Mutating a minibinder against a CinA family protein

The target is a CinA family protein from Acinetobacter indicus.

Target sequence: MNKCCQLLAKKKLKVTFIESASAGYLAYRFSLNKNSGDILNGSLVCYDANLKVSILKISKKFLEKYSLESAEVTEQLVLKAKQIIDSDIFVGCTGWLCCIKILKIELS

Starting binder sequence: EEKENIAVFEAKINGGKLEGVFILKGISKEEAEEVVAINLKDFPVKADVEEDSNGNVRITVEMELDEDEDDEAYLELLLDILEIGLLLIAIFSQ

Backbone model:
Amino acid sequence: MNKCCQLLAKKKLKVTFIESASAGYLAYRFSLNKNSGDILNGSLVCYDANLKVSILKISKKFLEKYSLESAEVTEQLVLKAKQIIDSDIFVGCTGWLCCIKILKIELS
Amino acid sequence: EEKENIAVFEAKINGGKLEGVFILKGISKEEAEEVVAINLKDFPVKADVEEDSNGNVRITVEMELDEDEDDEAYLELLLDILEIGLLLIAIFSQ
């Protein structure tokens, strides 16, 4: 992870984690790396479904349609977080070993 | 034009495998193969590079999971796939 963090820091890219069942574990493990202080923007732990609705504004209808540990919900975590957090990279994770989605934001 | 140019990496565990997919635009298959060969050689993954009919490049990485692995070993593999995703995004971000 240190090589990855060094490159992210060199390119001045900030990373934000949006976690559910992993409960902050990914952000914590990322934070242990030497250069993480230059690149870790922050994290949100939207563990319960109500927080995905109230904080991230994911519709209740959407969460009723898809499994809470699905790729579709994981994508919504990062897309909705993008609307409220300024970051270059968003990492979304649902389920403990189920799905990770990483979204890089570029403006032209 | 204010279009979002997204590099997207998705990873999940499916059927005893940890699979990651990275989709790129505006790069050749040969360039992606070179990046994979240089930068992923030290990871315990099988990597594949394909070009689709739209000219997008798809990098697939795969790790076999040992059925006797405990949850802590699976978490370390998950962290490896997270690192691969972030590394590829960092390399291809300009």

All structures and binding outcomes here are computed predictions, with no experimental measurements behind them.

1. Q: The starting binder is the first template. Its Ile89 touches the target's Ile89, Ile102 and Lys104. What does arginine in its place do?
A: The variant is predicted to bind far worse and is dropped. Arginine contacts target Ile89 and Leu107, and the binder's first strand loses backbone hydrogen bonds to target Ile100, Ile102 and Lys104. A long, charged side chain probably fits this largely nonpolar spot badly, disturbing the strand pairing.

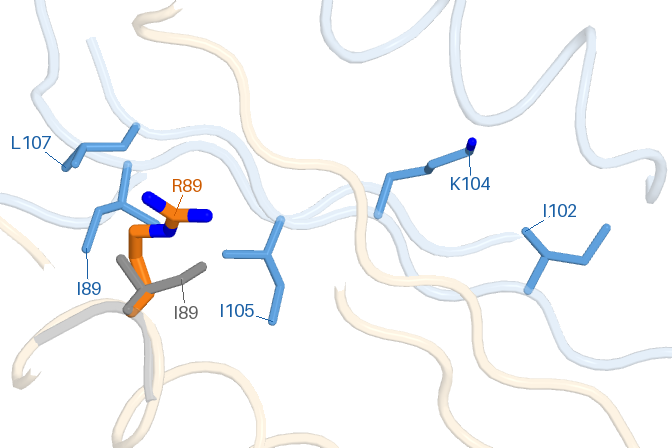
Arginine (orange) in place of binder Ile89 (gray), with target Ile89, Ile102, Lys104 and Leu107 (blue). These views use one predicted model apiece and draw its polar contacts as dashes; the discussion ignores those that don't recur across predictions.

2. Q: What about isoleucine in place of Glu4, phenylalanine in place of Glu10 and leucine in place of Ile89? Binder Glu4 forms a salt bridge with target Lys82, Glu10 makes little contact, and Ile89 meets target Ile89, Ile102 and Lys104.
A: This variant comes out behind in the prediction, so the template stays. Ile4 touches target Lys104 and Leu107, Phe10 makes a backbone hydrogen bond to target Ile100, and Leu89 loses target Ile102. Either that loss or the missing salt bridge could be responsible.

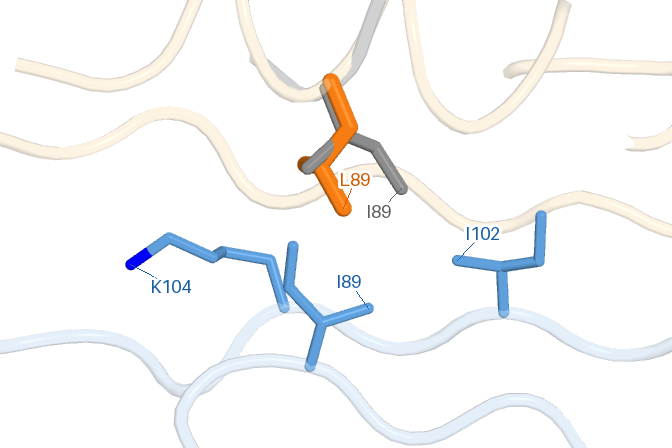
Leucine in place of binder Ile89, beside target Ile89, Ile102 and Lys104.

3. Q: Binder Ala7 and Ser93 hydrogen-bond through their backbones to target Lys104 and Lys11 respectively, while Leu78 rests against target Leu97 and Ile100. What follows from lysine in place of Ala7, phenylalanine in place of Leu78 and proline in place of Ser93?
A: Predicted binding is about the same, and the template is kept. Lys7 adds contact with target Glu106 and Phe78 with target Cys98, but Pro93 loses the Lys11 bond. Gains and losses may cancel.

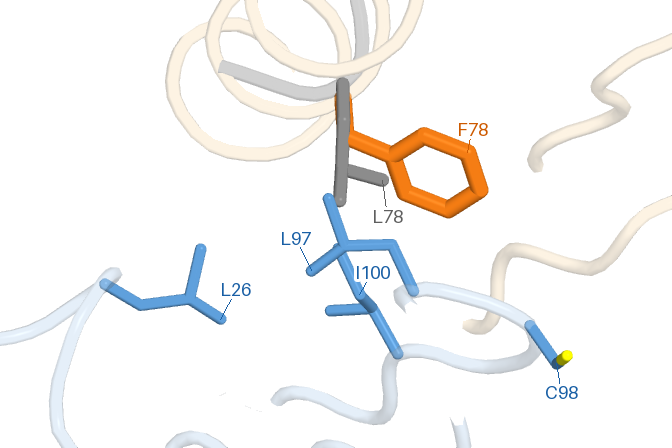
Phenylalanine in place of binder Leu78, near target Leu97, Cys98 and Ile100.

4. Q: How does valine in place of Leu78 fare alone, where the binder's leucine touches target Leu97 and Ile100?
A: It comes out level in the prediction and is not adopted. Valine keeps Leu97 but no longer reaches Ile100, suggesting some latitude in side-chain size here.

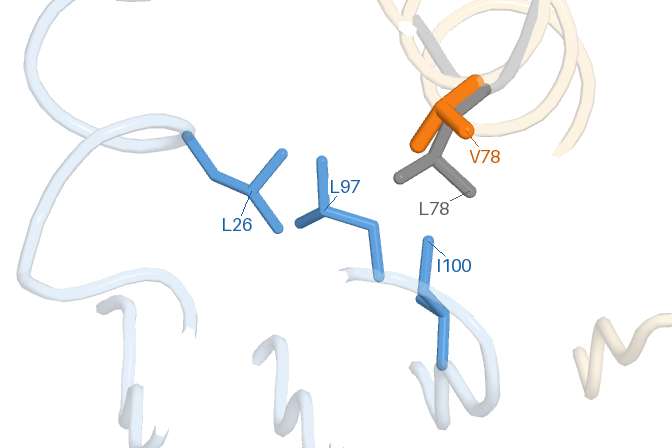
Valine in place of binder Leu78, with target Leu26, Leu97 and Ile100.

5. Q: What happens with phenylalanine in place of Leu75, aspartate in place of Glu76 and glycine in place of Ala90? Binder Leu75 lies against target Tyr25 and Trp96, Glu76 pairs with target Arg29, and Ala90 nestles against target Leu7 and Leu8.
A: The mutations are predicted to diminish binding and are discarded. Phe75 trades Trp96 for target Ser22, Asp76 keeps the salt bridge and hydrogen-bonds to Tyr25, and Gly90 loses both leucines. Strand pairing also frays. Lost nonpolar contact and glycine's flexibility within a helix are plausible causes, though neither is isolated.

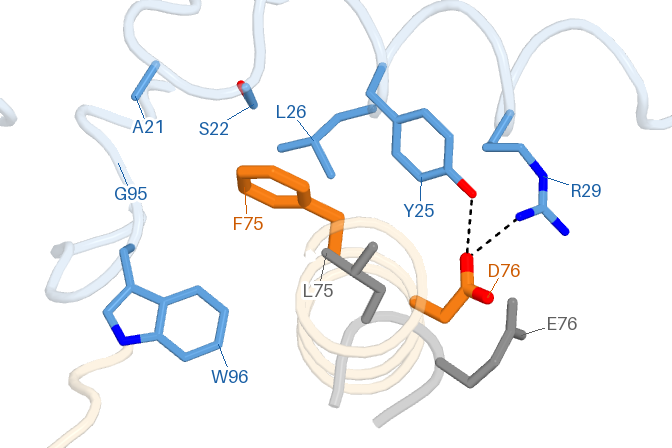
Phenylalanine and aspartate in place of binder Leu75 and Glu76, near target Ser22, Tyr25, Arg29 and Trp96.

6. Q: Binder Ile6, in the loop before the first strand, touches target Leu103. What does aspartate in place of Ile6 do?
A: The variant is predicted to bind better and becomes the template. Asp6 retains Leu103, forms a salt bridge with target Lys82 and hydrogen-bonds to the backbone of target Glu106. These polar contacts, impossible for an isoleucine side chain, probably anchor the loop, even though binder Glu2 and Glu10 now sit near the like-charged target Glu75.

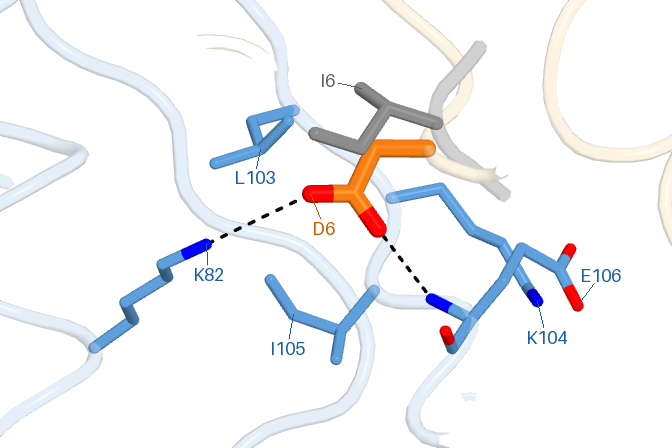
Aspartate in place of binder Ile6, with target Lys82, Leu103 and Glu106.

7. Q: What about leucine in place of Val8, lysine in place of Glu10 and arginine in place of Leu87? Binder Val8 touches target Lys101, Glu10 forms a salt bridge with that lysine, and Leu87 touches target Cys4.
A: By the model, this variant is far less likely to bind, and the template stands. Leu8 adds target Ala71 and Arg87 keeps Cys4, but Lys10 loses the salt bridge and binder Asp6 loses its polar contacts. Reversing the charge beside Lys101 may contribute, as may the other mutations.

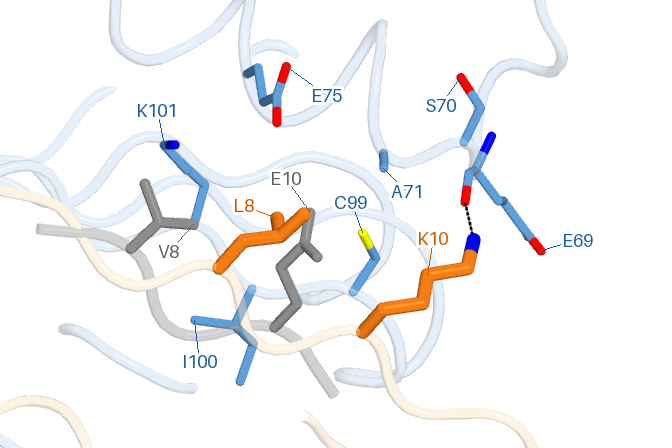
Lysine and leucine in place of binder Glu10 and Val8, near target Ala71, Glu75 and Lys101, with the old binder overlaid on the new pose.

8. Q: Binder Lys3 only grazes target Lys82, Leu87 touches target Cys4, and the Ile91 backbone bonds to target Lys11. How do glutamate in place of Lys3, alanine in place of Leu87 and histidine in place of Ile91 fare?
A: They fall behind in the prediction and are not kept. Glu3 stays peripheral, His91 adds target Leu7, and Ala87 scarcely reaches Cys4. Reduced nonpolar coverage there is one possible reason.

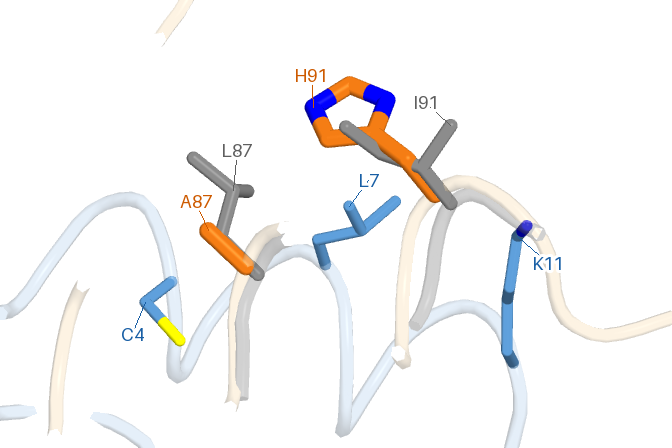
Histidine and alanine in place of binder Ile91 and Leu87, with target Cys4, Leu7 and Lys11.

9. Q: What does histidine in place of Asn5 do, where the binder's loop touches target Glu106?
A: Predicted binding is essentially unchanged, so asparagine stays. Histidine also touches Glu106, which suggests that either side chain serves.

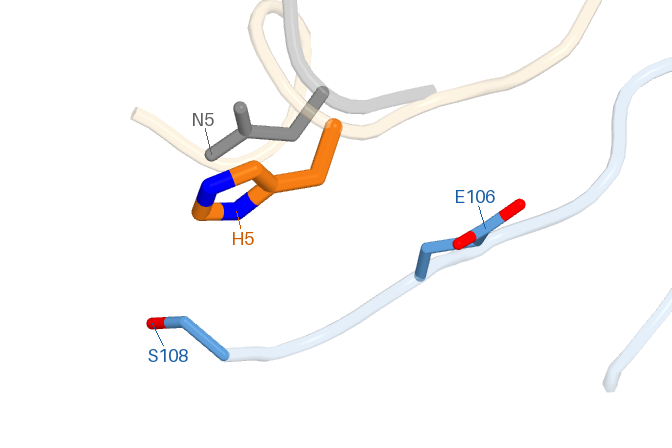
Histidine in place of binder Asn5, near target Glu106 and Ser108.

10. Q: Binder Glu10 pairs with target Lys101 and lies near target Glu75. What about aspartate in place of Glu10?
A: The prediction is a draw, leaving the template as it is. The shorter acid keeps the salt bridge and avoids Glu75, so that repulsion seems to cost little.

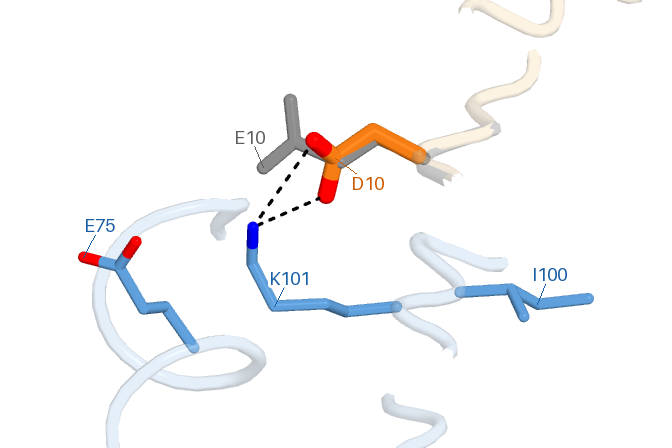
Aspartate in place of binder Glu10, with target Glu75 and Lys101.

11. Q: What follows from histidine in place of Glu1, tryptophan in place of Tyr74 and isoleucine in place of Leu78? Binder Tyr74 rests on target Leu97, while Glu1 and Leu78 make only faint contact in this template.
A: The variant is predicted to bind about equally well and is set aside. His1 hardly engages, Trp74 loosens from Leu97, and Ile78 settles against it. One contact may substitute for the other.

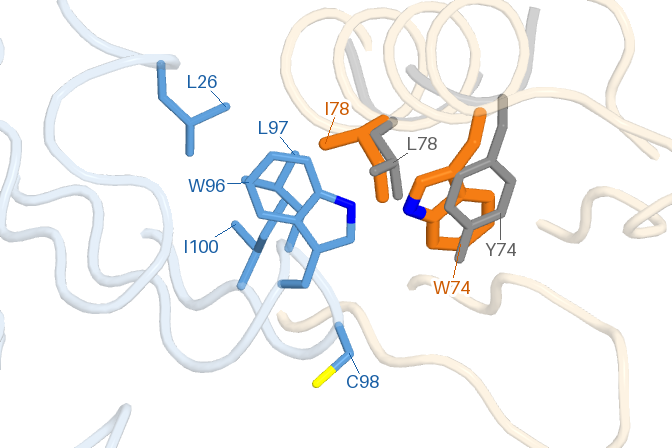
Isoleucine and tryptophan in place of binder Leu78 and Tyr74, near target Trp96, Leu97 and Ile100.

12. Q: What about asparagine in place of Asp6, arginine in place of Ala7 and arginine in place of Lys12? Binder Asp6 engages target Lys82, Leu103 and Glu106, Ala7 bonds to the backbone of target Lys104, and Lys12 touches target Cys99.
A: Modelled binding holds steady, and the template remains. Asn6 loses the salt bridge but keeps its bond to the Glu106 backbone, Arg7 forms a salt bridge with Glu106, and Arg12 makes little contact. The new bridge may compensate, or the hydrogen bond may matter more than charge at position 6.

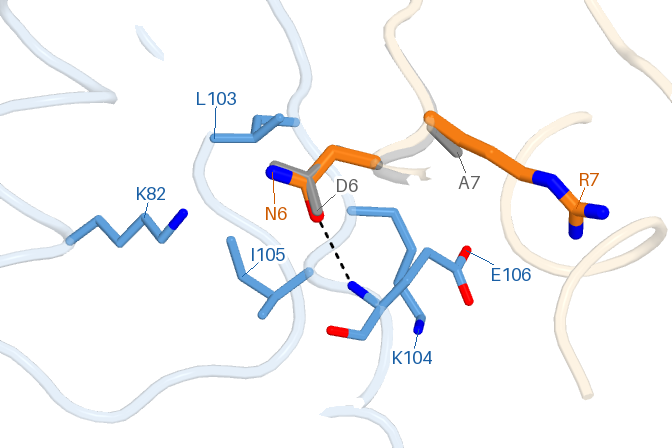
Asparagine and arginine in place of binder Asp6 and Ala7, with target Lys82, Leu103 and Glu106.

13. Q: Binder Glu2 sits near the like-charged target Glu75, while Phe22 and Gln94 have no lasting target contact. What do proline in place of Glu2, leucine in place of Phe22 and asparagine in place of Gln94 do?
A: Together they are predicted to boost binding, and all enter the template. Pro2 rests on target Leu79 with no charge clash, Asn94 hydrogen-bonds to the backbones of target Leu107 and Ser108, and Leu22 stays off the interface. Binder Asn5 and Ala7 also engage Leu107. Better anchoring at both ends of the binder is a likely reason, but no single mutation can be credited.

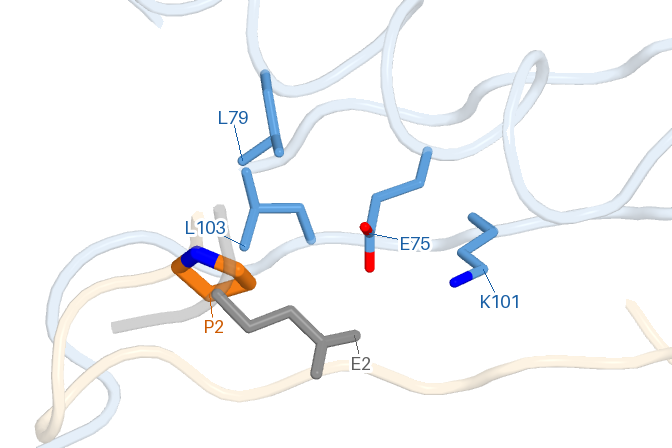
Proline in place of binder Glu2, near target Glu75 and Leu79.

14. Q: Binder Leu86 sits against target Phe30 and Ile102. How does tryptophan in place of Leu86 fare?
A: It comes out far behind in the prediction and is rejected. Tryptophan keeps both partners and adds target Met1, Cys4, Val15, Phe17 and Val91, but binder Leu82 loses Val91 and Leu87 loses Cys4. The bulky ring probably crowds its neighbours out, so extra contacts need not mean a better fit.

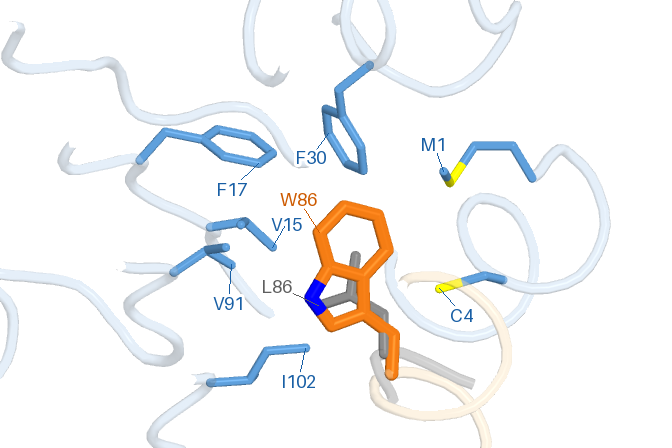
Tryptophan in place of binder Leu86, among target Cys4, Phe17, Phe30, Val91 and Ile102.

15. Q: What about glutamine in place of Glu1, which only brushes target Leu79?
A: Predicted binding hardly moves, and glutamate stays. Glutamine is just as loosely engaged, so this charge appears unimportant.

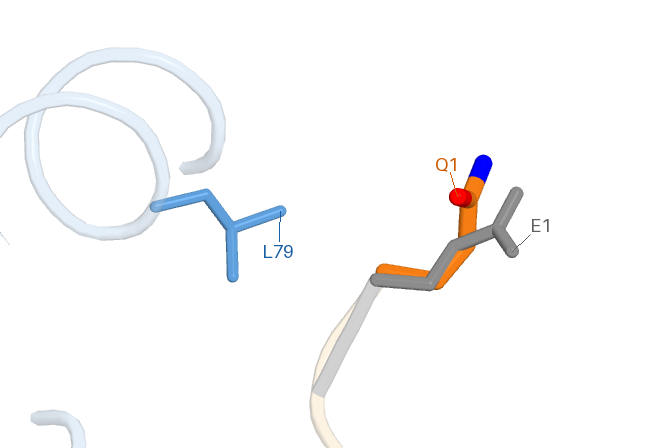
Glutamine in place of binder Glu1, near target Leu79.

16. Q: Binder Lys3 skims target Lys82. What does threonine in place of Lys3 do?
A: The variant is about as likely to bind, by the model, and is not adopted. Threonine only grazes target Lys82 and Glu106, probably too lightly to matter.

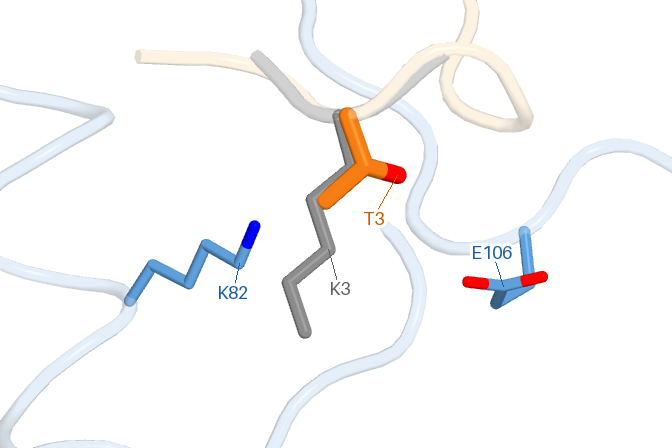
Threonine in place of binder Lys3, with target Lys82 and Glu106.

17. Q: Binder Ala90, late in the second helix, touches target Leu7 and Leu8 and bonds through its backbone to target Lys11. What happens with proline in place of Ala90?
A: This mutation is predicted to diminish binding greatly, so alanine stays. Proline keeps those contacts and adds target Leu13, but binder Ile89 loses target Ile89, and binder Ile91 loses its Lys11 bond. Lacking a backbone amide hydrogen, proline probably distorts the helix.

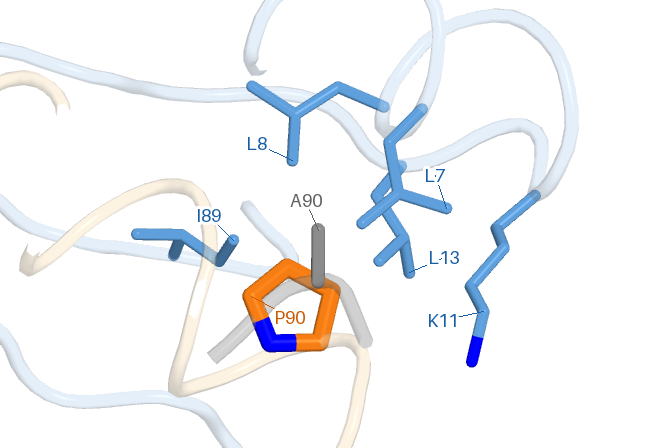
Proline in place of binder Ala90, near target Leu7, Leu8, Lys11 and Leu13.

18. Q: What about glutamine in place of Glu76, leucine in place of Glu83 and phenylalanine in place of Ser93? Binder Glu76 pairs with target Arg29, Glu83 bonds to the backbone of target Met1, and the Ser93 backbone bonds to target Lys11.
A: The variant is predicted to bind worse and is dropped. All these polar links vanish, although Leu83 touches target Met1 and Cys4 and Phe93 touches target Lys104. The new nonpolar contacts apparently fail to compensate.

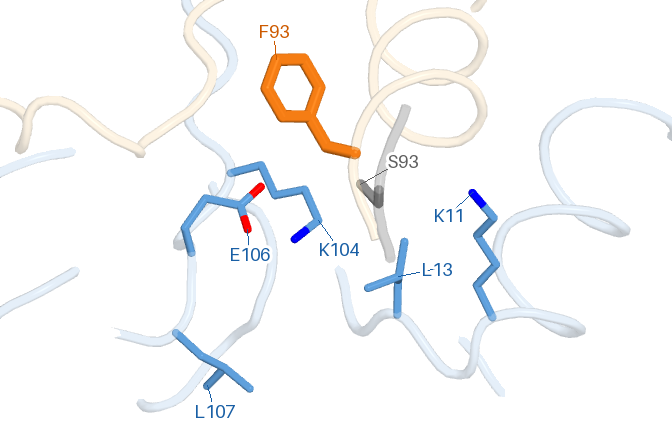
Phenylalanine in place of binder Ser93, with target Lys11 and Lys104.

The best design overall is variant 13, predicted to bind far better than the start. It carries aspartate in place of Ile6, proline in place of Glu2, leucine in place of Phe22 and asparagine in place of Gln94.

Final sequence: EPKENDAVFEAKINGGKLEGVLILKGISKEEAEEVVAINLKDFPVKADVEEDSNGNVRITVEMELDEDEDDEAYLELLLDILEIGLLLIAIFSN

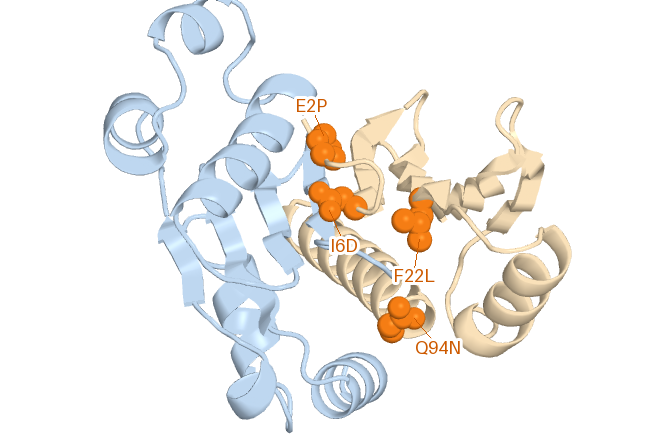
The final complex, with the target pale blue, the binder pale orange and the mutated side chains as orange spheres.

For this target, the predictions favor a binder that combines a paired strand with a largely nonpolar helix face. Binder Ala7, Phe9 and Ala11 bond backbone to backbone with target Lys104, Ile102 and Ile100. On the binder's helix, the favored pattern is leucine at 75, 79, 82, 86 and 87, isoleucine at 89 and alanine at 90, with Glu76 and Glu83 making polar links to target Arg29 and Met1.

Around this core, the predictions favor a hydrogen-bond acceptor at binder position 6, an acid at 10 facing target Lys101, and the jointly introduced Pro2, Leu22 and Asn94. Binder positions 1, 3 and 5 appear tolerant, and 78 accepts several nonpolar sizes. The clearest things to avoid are arginine at 89, tryptophan at 86 and proline at 90. Combined mutations also argue, less directly, against reversing the charge at 10, shrinking 87 or 90, or stripping the helix of its polar links.